Q: What surface does the binder cover on this target, a DUF4188 domain-containing protein from Actinomycetota?
The target sequence is: MAKTIHTGRLTTASDAESVVFLLGMRINRLWAVPEVARVGIAMGRMIAELLRHGNLGLLSARTFVSGRDVMVVQYWRSAEELQEYARADGRHHLPAWRDFNHTMRAAAHIGIWHETYRVAPGMYEAIYVNMPSFGLAAATGGPEPIGAGRHSAAARLSGVEDRPVMEPS
The starting minibinder, 70 residues long, is: RKKDDYTPEEQTALLPYAQALVRLAIFLGSGDKDEEVREQLKNFYSSARKRVKRVLRKTNPELYEELFGN

Predicted structure:
């Protein structure tokens, strides 16, 4: 929960493998108050548990709400750790999903979904300008200054440097 | 009438209420202690809840009773 705004053009500290996990809920019925509250509290508890216990593999998470959609963008150290957490009994995440499946499924008042992306080293890029520690940078130990020749998305994704400035400024 | 057949007035009240509720619920479940954020979320929730009650009491008493009746 850093409030420091970092100036300059910054990127991640590492090119290491990253796992992006998108966990979402759609409020299909706007009046489904108890269900929205129940799932929301469960999501919050899951995030807190994972961030307090850094050995479980979650590196960074951020929640977004837009219209009927709630999404938690998560950065994990490995897919194996994410899968282990998702199947572990006794975790806040697992009990909430079981309750959702038994009591809410037929009513369809709330939708749930997730998407998992395993991203090999060098297969991602990021840039931050006037941002606090955020997203992939927060997950990888950044932010760090962008090196010479890496100011374009193409250079960061390809490993081919930008063309150098021909004249000193 | 069906519960998901909101009038425009009802949807304008319900959507911010659902959004405020979910944001507050996630915050409370997380145990985050940021007092400024907590106060903002509580105010949004309280304001949105008041609006929904006012609108539904008039336009949809059955749903009002389901949500706020005790």
């Amino acid at each position: 929960m850093a409030k420091t705004i970092h100036t300059g053009r910054l990127t991640t500290a590492s090119d290491a493998e990253s796992v992006v996990f998108l966990l979402g809920m759609r409020i299909n019925r706007l009046w489904a108050v108890p269900e929205v509250a129940r799932v929301g509290i469960a999501m919050g508890r899951m995030i807190a548990e994972l961030l307090r216990h850094g050995n479980l593999g979650l590196l960074s998470a951020r929640t977004f709400v837009s219209g009927r959609d709630v999404m938690v963008v998560q950065y994990w150290r490995s897919a194996e750790e994410l899968q282990e957490y998702a199947r572990a009994d006794g975790r806040h995440h697992l009990p909430a999903w079981r309750d959702f499946n038994h009591t809410m499924r037929a009513a369809a008042h709330i939708g749930i979904w997730h998407e998992t992306y395993r991203v090999a080293p060098g297969m991602y890029e990021a840039i931050y300008v006037n941002m606090p520690s955020f997203g992939l940078a927060a997950a990888t130990g950044g932010p760090e200054p962008i090196g010479a020749g890496r100011h374009s998305a193409a250079a960061r994704l390809s490993g081919v440097e930008d063309r150098p400035v021909m004249e000193p400024s | 009438r069906k519960k998901d057949d909101y009038t425009p007035e009802e949807q304008t009240a319900l959507l911010p209420y659902a959004q405020a509720l979910v944001r507050l619920a996630i915050f409370l479940g997380s145990g985050d202690k940021d007092e400024e954020v907590r106060e903002q979320l509580k105010n949004f929730y309280s304001s949105a809840r008041k609006r929904v009650k006012r609108v539904l009491r008039k336009t949809n008493p059955e749903l009002y009773e389901e949500l706020f009746g005790n």

A: It covers a largely hydrophobic patch. The binder's first helix lies along a target helix running from Val33 to Gly44 and beyond, and against target strand residues Ile27, Val65 and Val70. Its N-terminal loop and third helix meet a target loop bearing Leu30 and Trp31. Every structure and binding outcome here is computed, with nothing measured.

Q: Each variant is compared with the template, the best design so far. What comes of the binder replacements Ser30Glu, Asp34Glu and Leu67Trp?

A: Predicted binding is greatly reduced. In the template, helix residue Ser30 rests against target Gly44, Leu67 in the third helix meets target Trp31, and loop residue Asp34 only grazes the target. The variant has no reliable pose, so crowding by the larger side chains is only a guess.

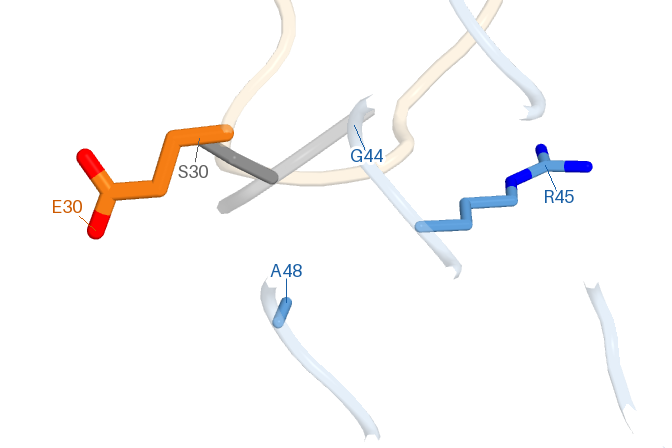
Ser30Glu, overlaid on the template's pose near target Gly44, Arg45 and Ala48, with the old side chain gray, the new one orange and target residues blue. Throughout, dashed lines are the polar contacts of just the one model drawn; a bond that most other predictions lack is treated as absent in the text.

Q: What about Leu14His, Asp34Ile and Leu67Phe?

A: This variant is expected to be a much weaker binder, and its placement is uncertain. Leu14, in the first helix, normally lies against target Leu30. Polar histidine may suit that greasy partner poorly, but the Trp31 contact at binder position 67 is altered too.

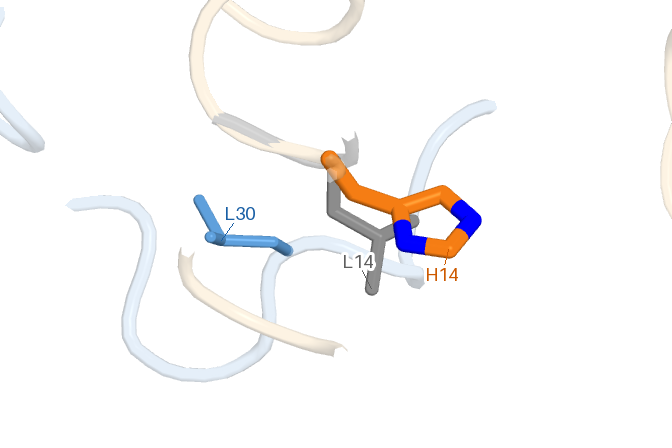
Leu14His beside target Leu30.

Q: And Ala18Phe alone?

A: It comes out behind in the prediction. Ala18, in the first helix, touches target Ile27. Phenylalanine keeps that contact and reaches target Val36 and Arg68. The added contacts bring no benefit, perhaps because the rigid ring fits awkwardly between the target's helix and loop.

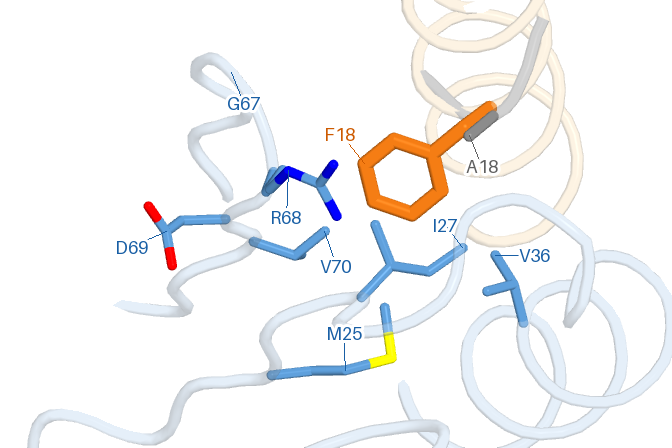
Ala18Phe among target Ile27, Val36, Gly67 and Arg68.

Q: How do Gln19Glu, Leu21Ile and Gly29Ala fare?

A: Predicted binding is improved, and this becomes the template. All sit in the first helix. Glu19 keeps glutamine's contact with target Val65 and its hydrogen bond to the target's Gly67 backbone. Ile21 adds target Ala37 to leucine's partners, Val33 and Val36. Ala29 trades glycine's backbone hydrogen bond with target Arg45 for packing against Ile41 and Gly44. Binder residues 18, 22 and 25 lose some contact, and no single replacement can take the credit.

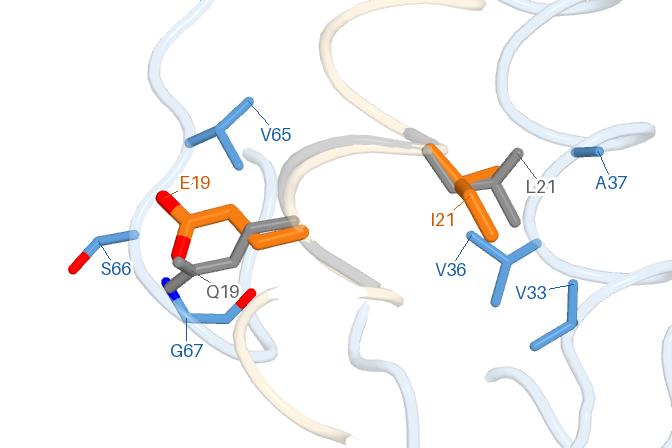
Leu21Ile and Gln19Glu with target Val33, Val36, Ala37, Val65 and Gly67.

Q: What does Ala18Leu do?

A: The variant is expected to be a stronger binder and takes over as the template. Ala18 now only brushes the target, whereas leucine settles against target Ile27, Leu30 and Val33. Binder Val22 regains target Val65, though Ile21 loses Val36. Leucine probably fills a hydrophobic hollow that alanine leaves open and phenylalanine fits poorly.

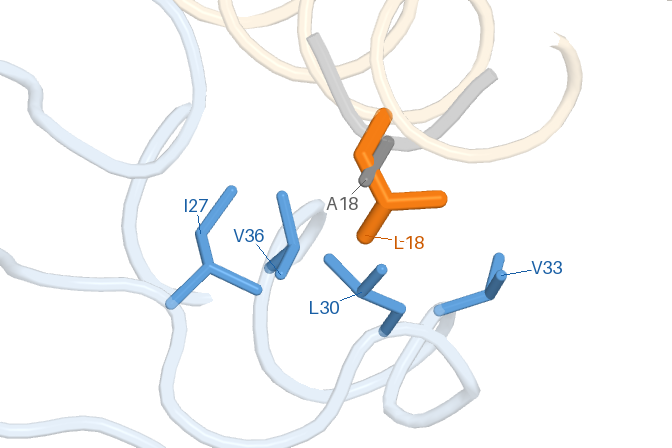
Ala18Leu with target Ile27, Leu30, Val33 and Val36.

Q: What happens with Leu14Gln, Ile26Ala and Ala29Ser?

A: They come out far behind in the prediction, with no dependable pose. In the template, Leu14 covers target Leu30, Ile26 covers target Gly40 and Met43, and Ala29 meets target Ile41 and Gly44. Each replacement makes the first helix less hydrophobic, which may explain their combined cost.

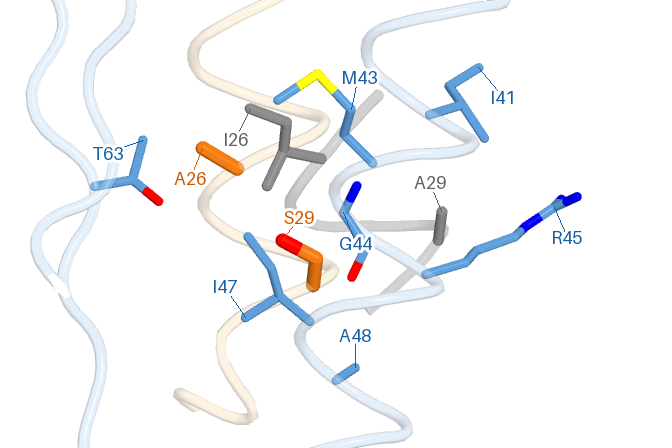
Ile26Ala and Ala29Ser near target Ile41, Met43, Gly44 and Thr63.

Q: How about Ala29Tyr, Ser30Glu and Glu66Leu?

A: Predicted binding drops sharply, and the complex cannot be modelled with confidence. Ala29 and Ser30 both lie against target Gly44, while Glu66 in the third helix hardly reaches target Trp31. A glycine lets helices approach closely, so tyrosine and glutamate may lack room there.

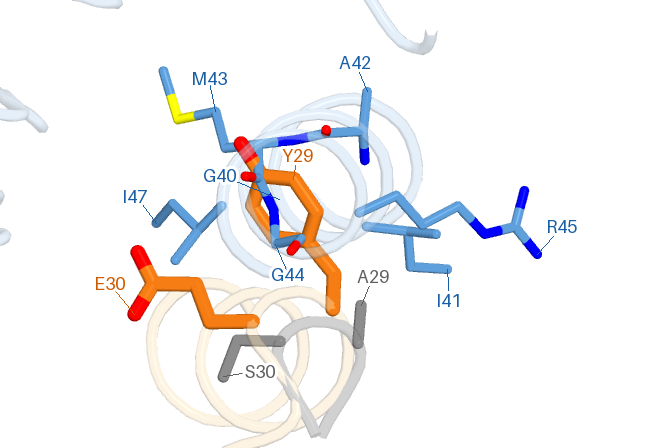
Ala29Tyr and Ser30Glu, overlaid on the template's pose near target Ile41, Gly44 and Ile47.

Q: What follows from Tyr6Leu, Val22Ala and Ala29Gly?

A: This variant comes out ahead in the prediction and is the new template. In the N-terminal loop, Leu6 keeps tyrosine's packing against target Leu30 but loses its backbone hydrogen bond there and its contact with target Trp31. Ala22 only skims target Val36 and Val70, where valine made firm contact. Gly29 gives up alanine's packing and restores the backbone hydrogen bond to target Arg45. Binder Lys3 gains a backbone hydrogen bond to target Trp31, and Ala25 regains target Ala37, though Ser30 loses target Ile47. Smaller residues may seat the helix better, but their effects are not separated.

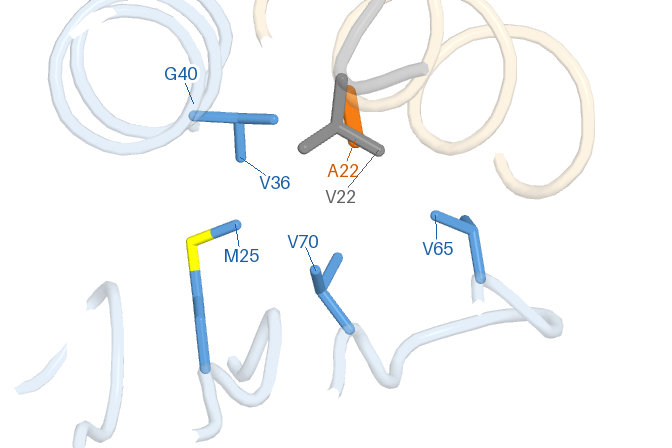
Val22Ala facing target Val36, Val65 and Val70.

Q: And Arg23Ser, Lys33Glu and Lys58Glu?

A: Predicted binding is about unchanged, so the template stays. Arg23, in the first helix, lies against target Val65 and hydrogen bonds to its backbone, while serine scarcely reaches it. Binder positions 33, in a loop, and 58, in the second helix, make no lasting target contact with either charge.

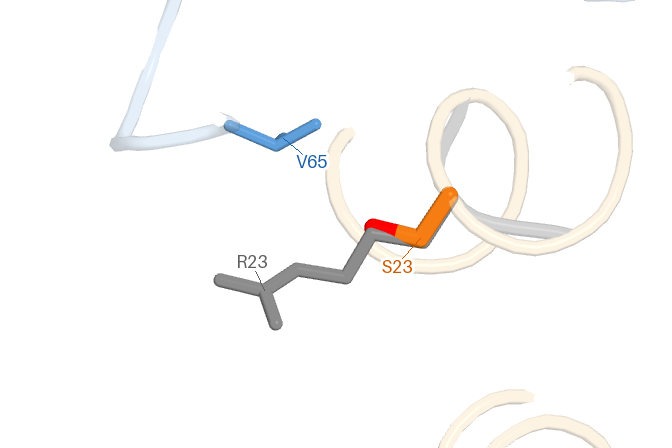
Arg23Ser next to target Val65.

Q: What does Arg23Ser do by itself?

A: It comes out roughly level in the prediction. The hydrogen bond and most of the contact with target Val65 again disappear, which suggests that arginine contributes little overall, perhaps because water can take its place.

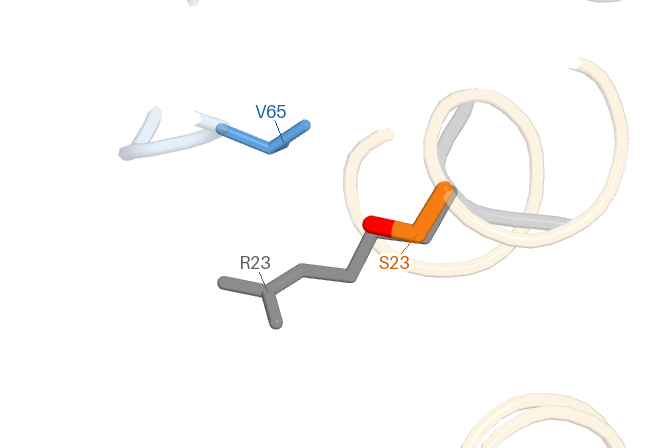
The single replacement Arg23Ser beside target Val65.

Q: How does Leu18Phe fare?

A: A much weaker binder is expected. Leu18 now touches target Ile27, Leu30, Val33 and Val36. Phenylalanine keeps Ile27 and Val36 but exchanges the others for target Gly67 and Arg68, while binder Tyr17 picks up Val33. The ring seems to point toward the more polar loop, leaving part of the hydrophobic hollow unfilled.

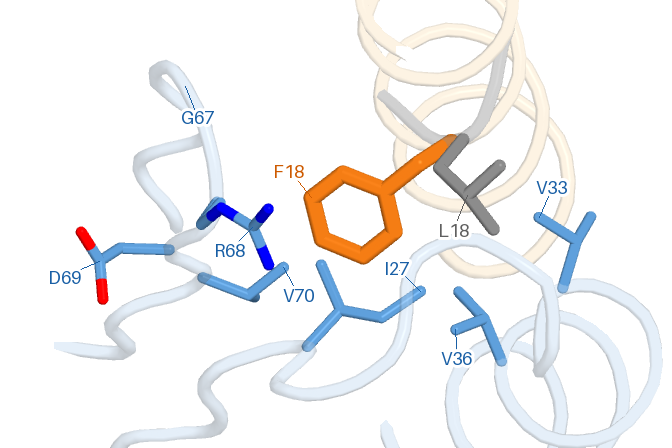
Leu18Phe among target Ile27, Val33, Val36, Gly67 and Arg68.

Q: What about Arg23Ser, Lys33Glu and Lys50Glu?

A: Predicted binding stays much the same. Ser23 again loses arginine's hold on target Val65. Binder position 33 and second-helix position 50 stay clear of the target, which probably explains why reversing their charges is tolerated.

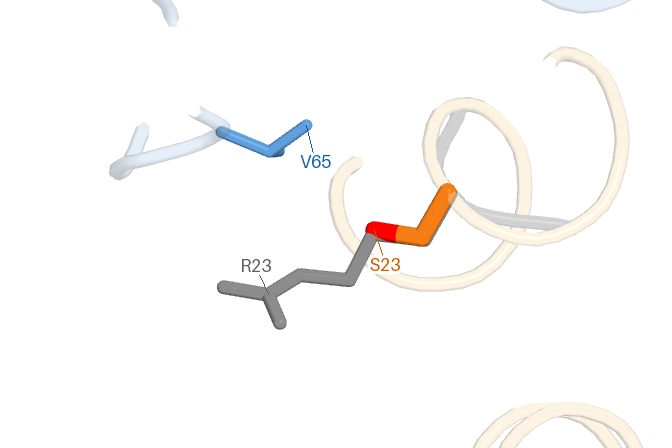
Arg23Ser shown with target Val65.

Q: What comes of Ile26Val, Glu66Lys and Leu67Ser?

A: The variant falls far behind in the prediction. Val26 keeps isoleucine's contact with target Gly40 and adds Thr63, and binder position 66 has no persistent contact either way. Ser67 loses leucine's contact with target Trp31. Uncovering that aromatic ring is a plausible cause, although it is not isolated.

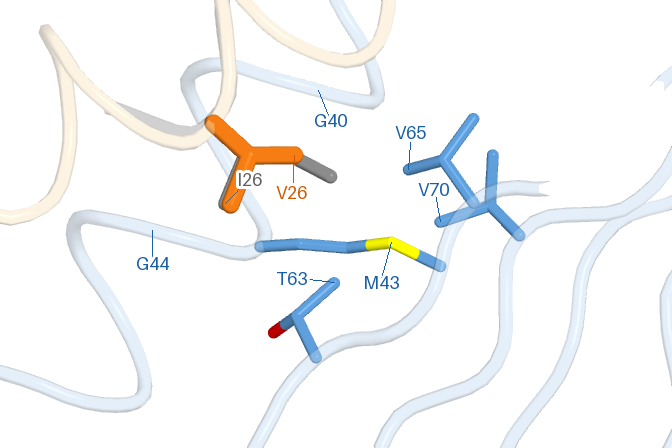
Ile26Val near target Gly40, Met43 and Thr63.

Q: And Leu6Gln, Leu18Phe and Leu63Phe?

A: Predicted binding is heavily reduced. Gln6 only brushes target Leu30, which leucine packed against, and Phe18 again swaps target Leu30 and Val33 for Gly67 and Arg68. Phe63, in the third helix, retains the contact with target Trp31. Leu18Phe alone causes a large predicted loss, so the other replacements are hard to judge.

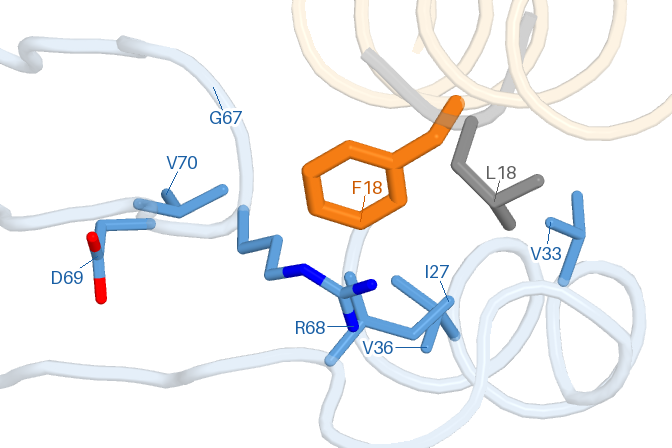
Leu18Phe with target Ile27, Val33, Val36, Gly67 and Arg68.

Q: How do Glu19Gln, Arg23Tyr and Ile26Ser fare?

A: This is expected to be a weaker binder. Gln19 gains a hydrogen bond to the target's Gly67 backbone, while Tyr23 stays against target Val65 without arginine's hydrogen bond. Ser26 trades packing on target Gly40 for a hydrogen bond to Thr63. Binder Ala25 shifts from target Ala37 to Ile41, and the backbone hydrogen bonds from binder Lys3 and Gly29 vanish. Losing isoleucine's bulk may unseat the helix.

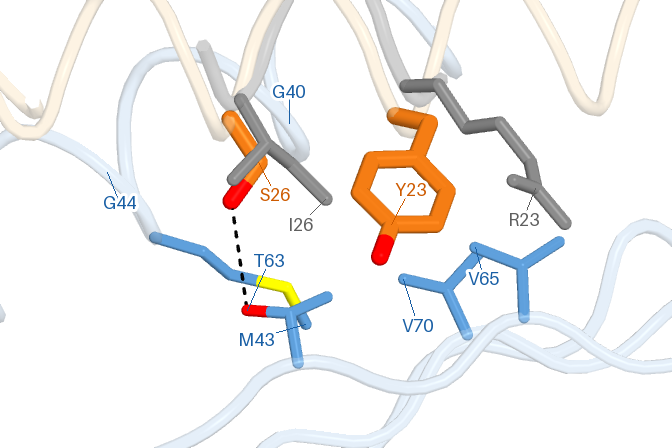
Ile26Ser and Arg23Tyr near target Gly40, Thr63 and Val65.

Q: What does Lys58Glu do alone?

A: The prediction shows no real change in binding. Neither side chain holds a contact with the target from this second-helix position. Binder Asp4 stops packing against target Arg29, at no evident cost.

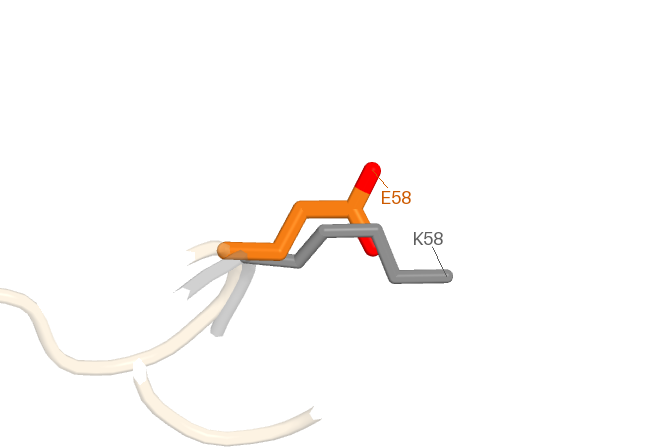
Lys58Glu, with no target residue close enough to draw.

Q: What about Leu6Ile, Leu14Phe and Ile26Lys?

A: Predicted binding is far lower, and no trustworthy pose emerges. In the template, Leu6 and Leu14 both meet target Leu30, and Ile26 lies over target Gly40. Burying lysine's charge could be costly, as could reshaping the contacts around Leu30.

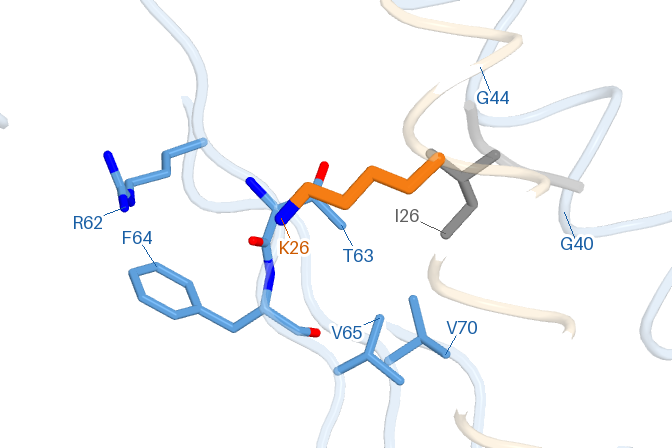
Ile26Lys, overlaid on the template's pose near target Gly40, Thr63 and Val65.

Q: Which design is best overall?

A: It is the template carrying Tyr6Leu, Ala18Leu, Gln19Glu, Leu21Ile and Val22Ala, with Gly29 restored. It comes out far ahead of the start in the prediction, with a confidently modelled interface.
Its sequence is: RKKDDLTPEEQTALLPYLEAIARLAIFLGSGDKDEEVREQLKNFYSSARKRVKRVLRKTNPELYEELFGN

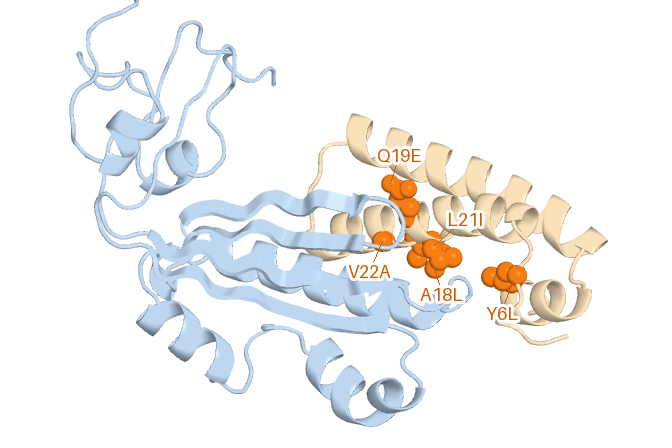
The whole final complex, with the target pale blue, the binder pale orange and side chains that differ from the start as orange spheres.

Q: What does this target want from a binder?

A: The predictions favor a hydrophobic helix face with carefully sized side chains. The clearest case is leucine at binder position 18, against target Ile27, Leu30, Val33 and Val36, where alanine seems too small and phenylalanine the wrong shape.

Other preferences rest on combined replacements and are less certain. They favor binder Leu6 and Leu14 around target Leu30, Leu63 and Leu67 against target Trp31, Ile21 along the target helix, and Ile26 over target Gly40. Small residues suit binder positions 22, 29 and 30, with Gly29 making a backbone hydrogen bond to target Arg45. Binder position 23 tolerates serine, and positions 33, 50 and 58 tolerate reversed charge.

The predictions argue against bulky side chains facing target Gly44, phenylalanine at binder position 18, and polar residues at binder positions 14, 26 and 67.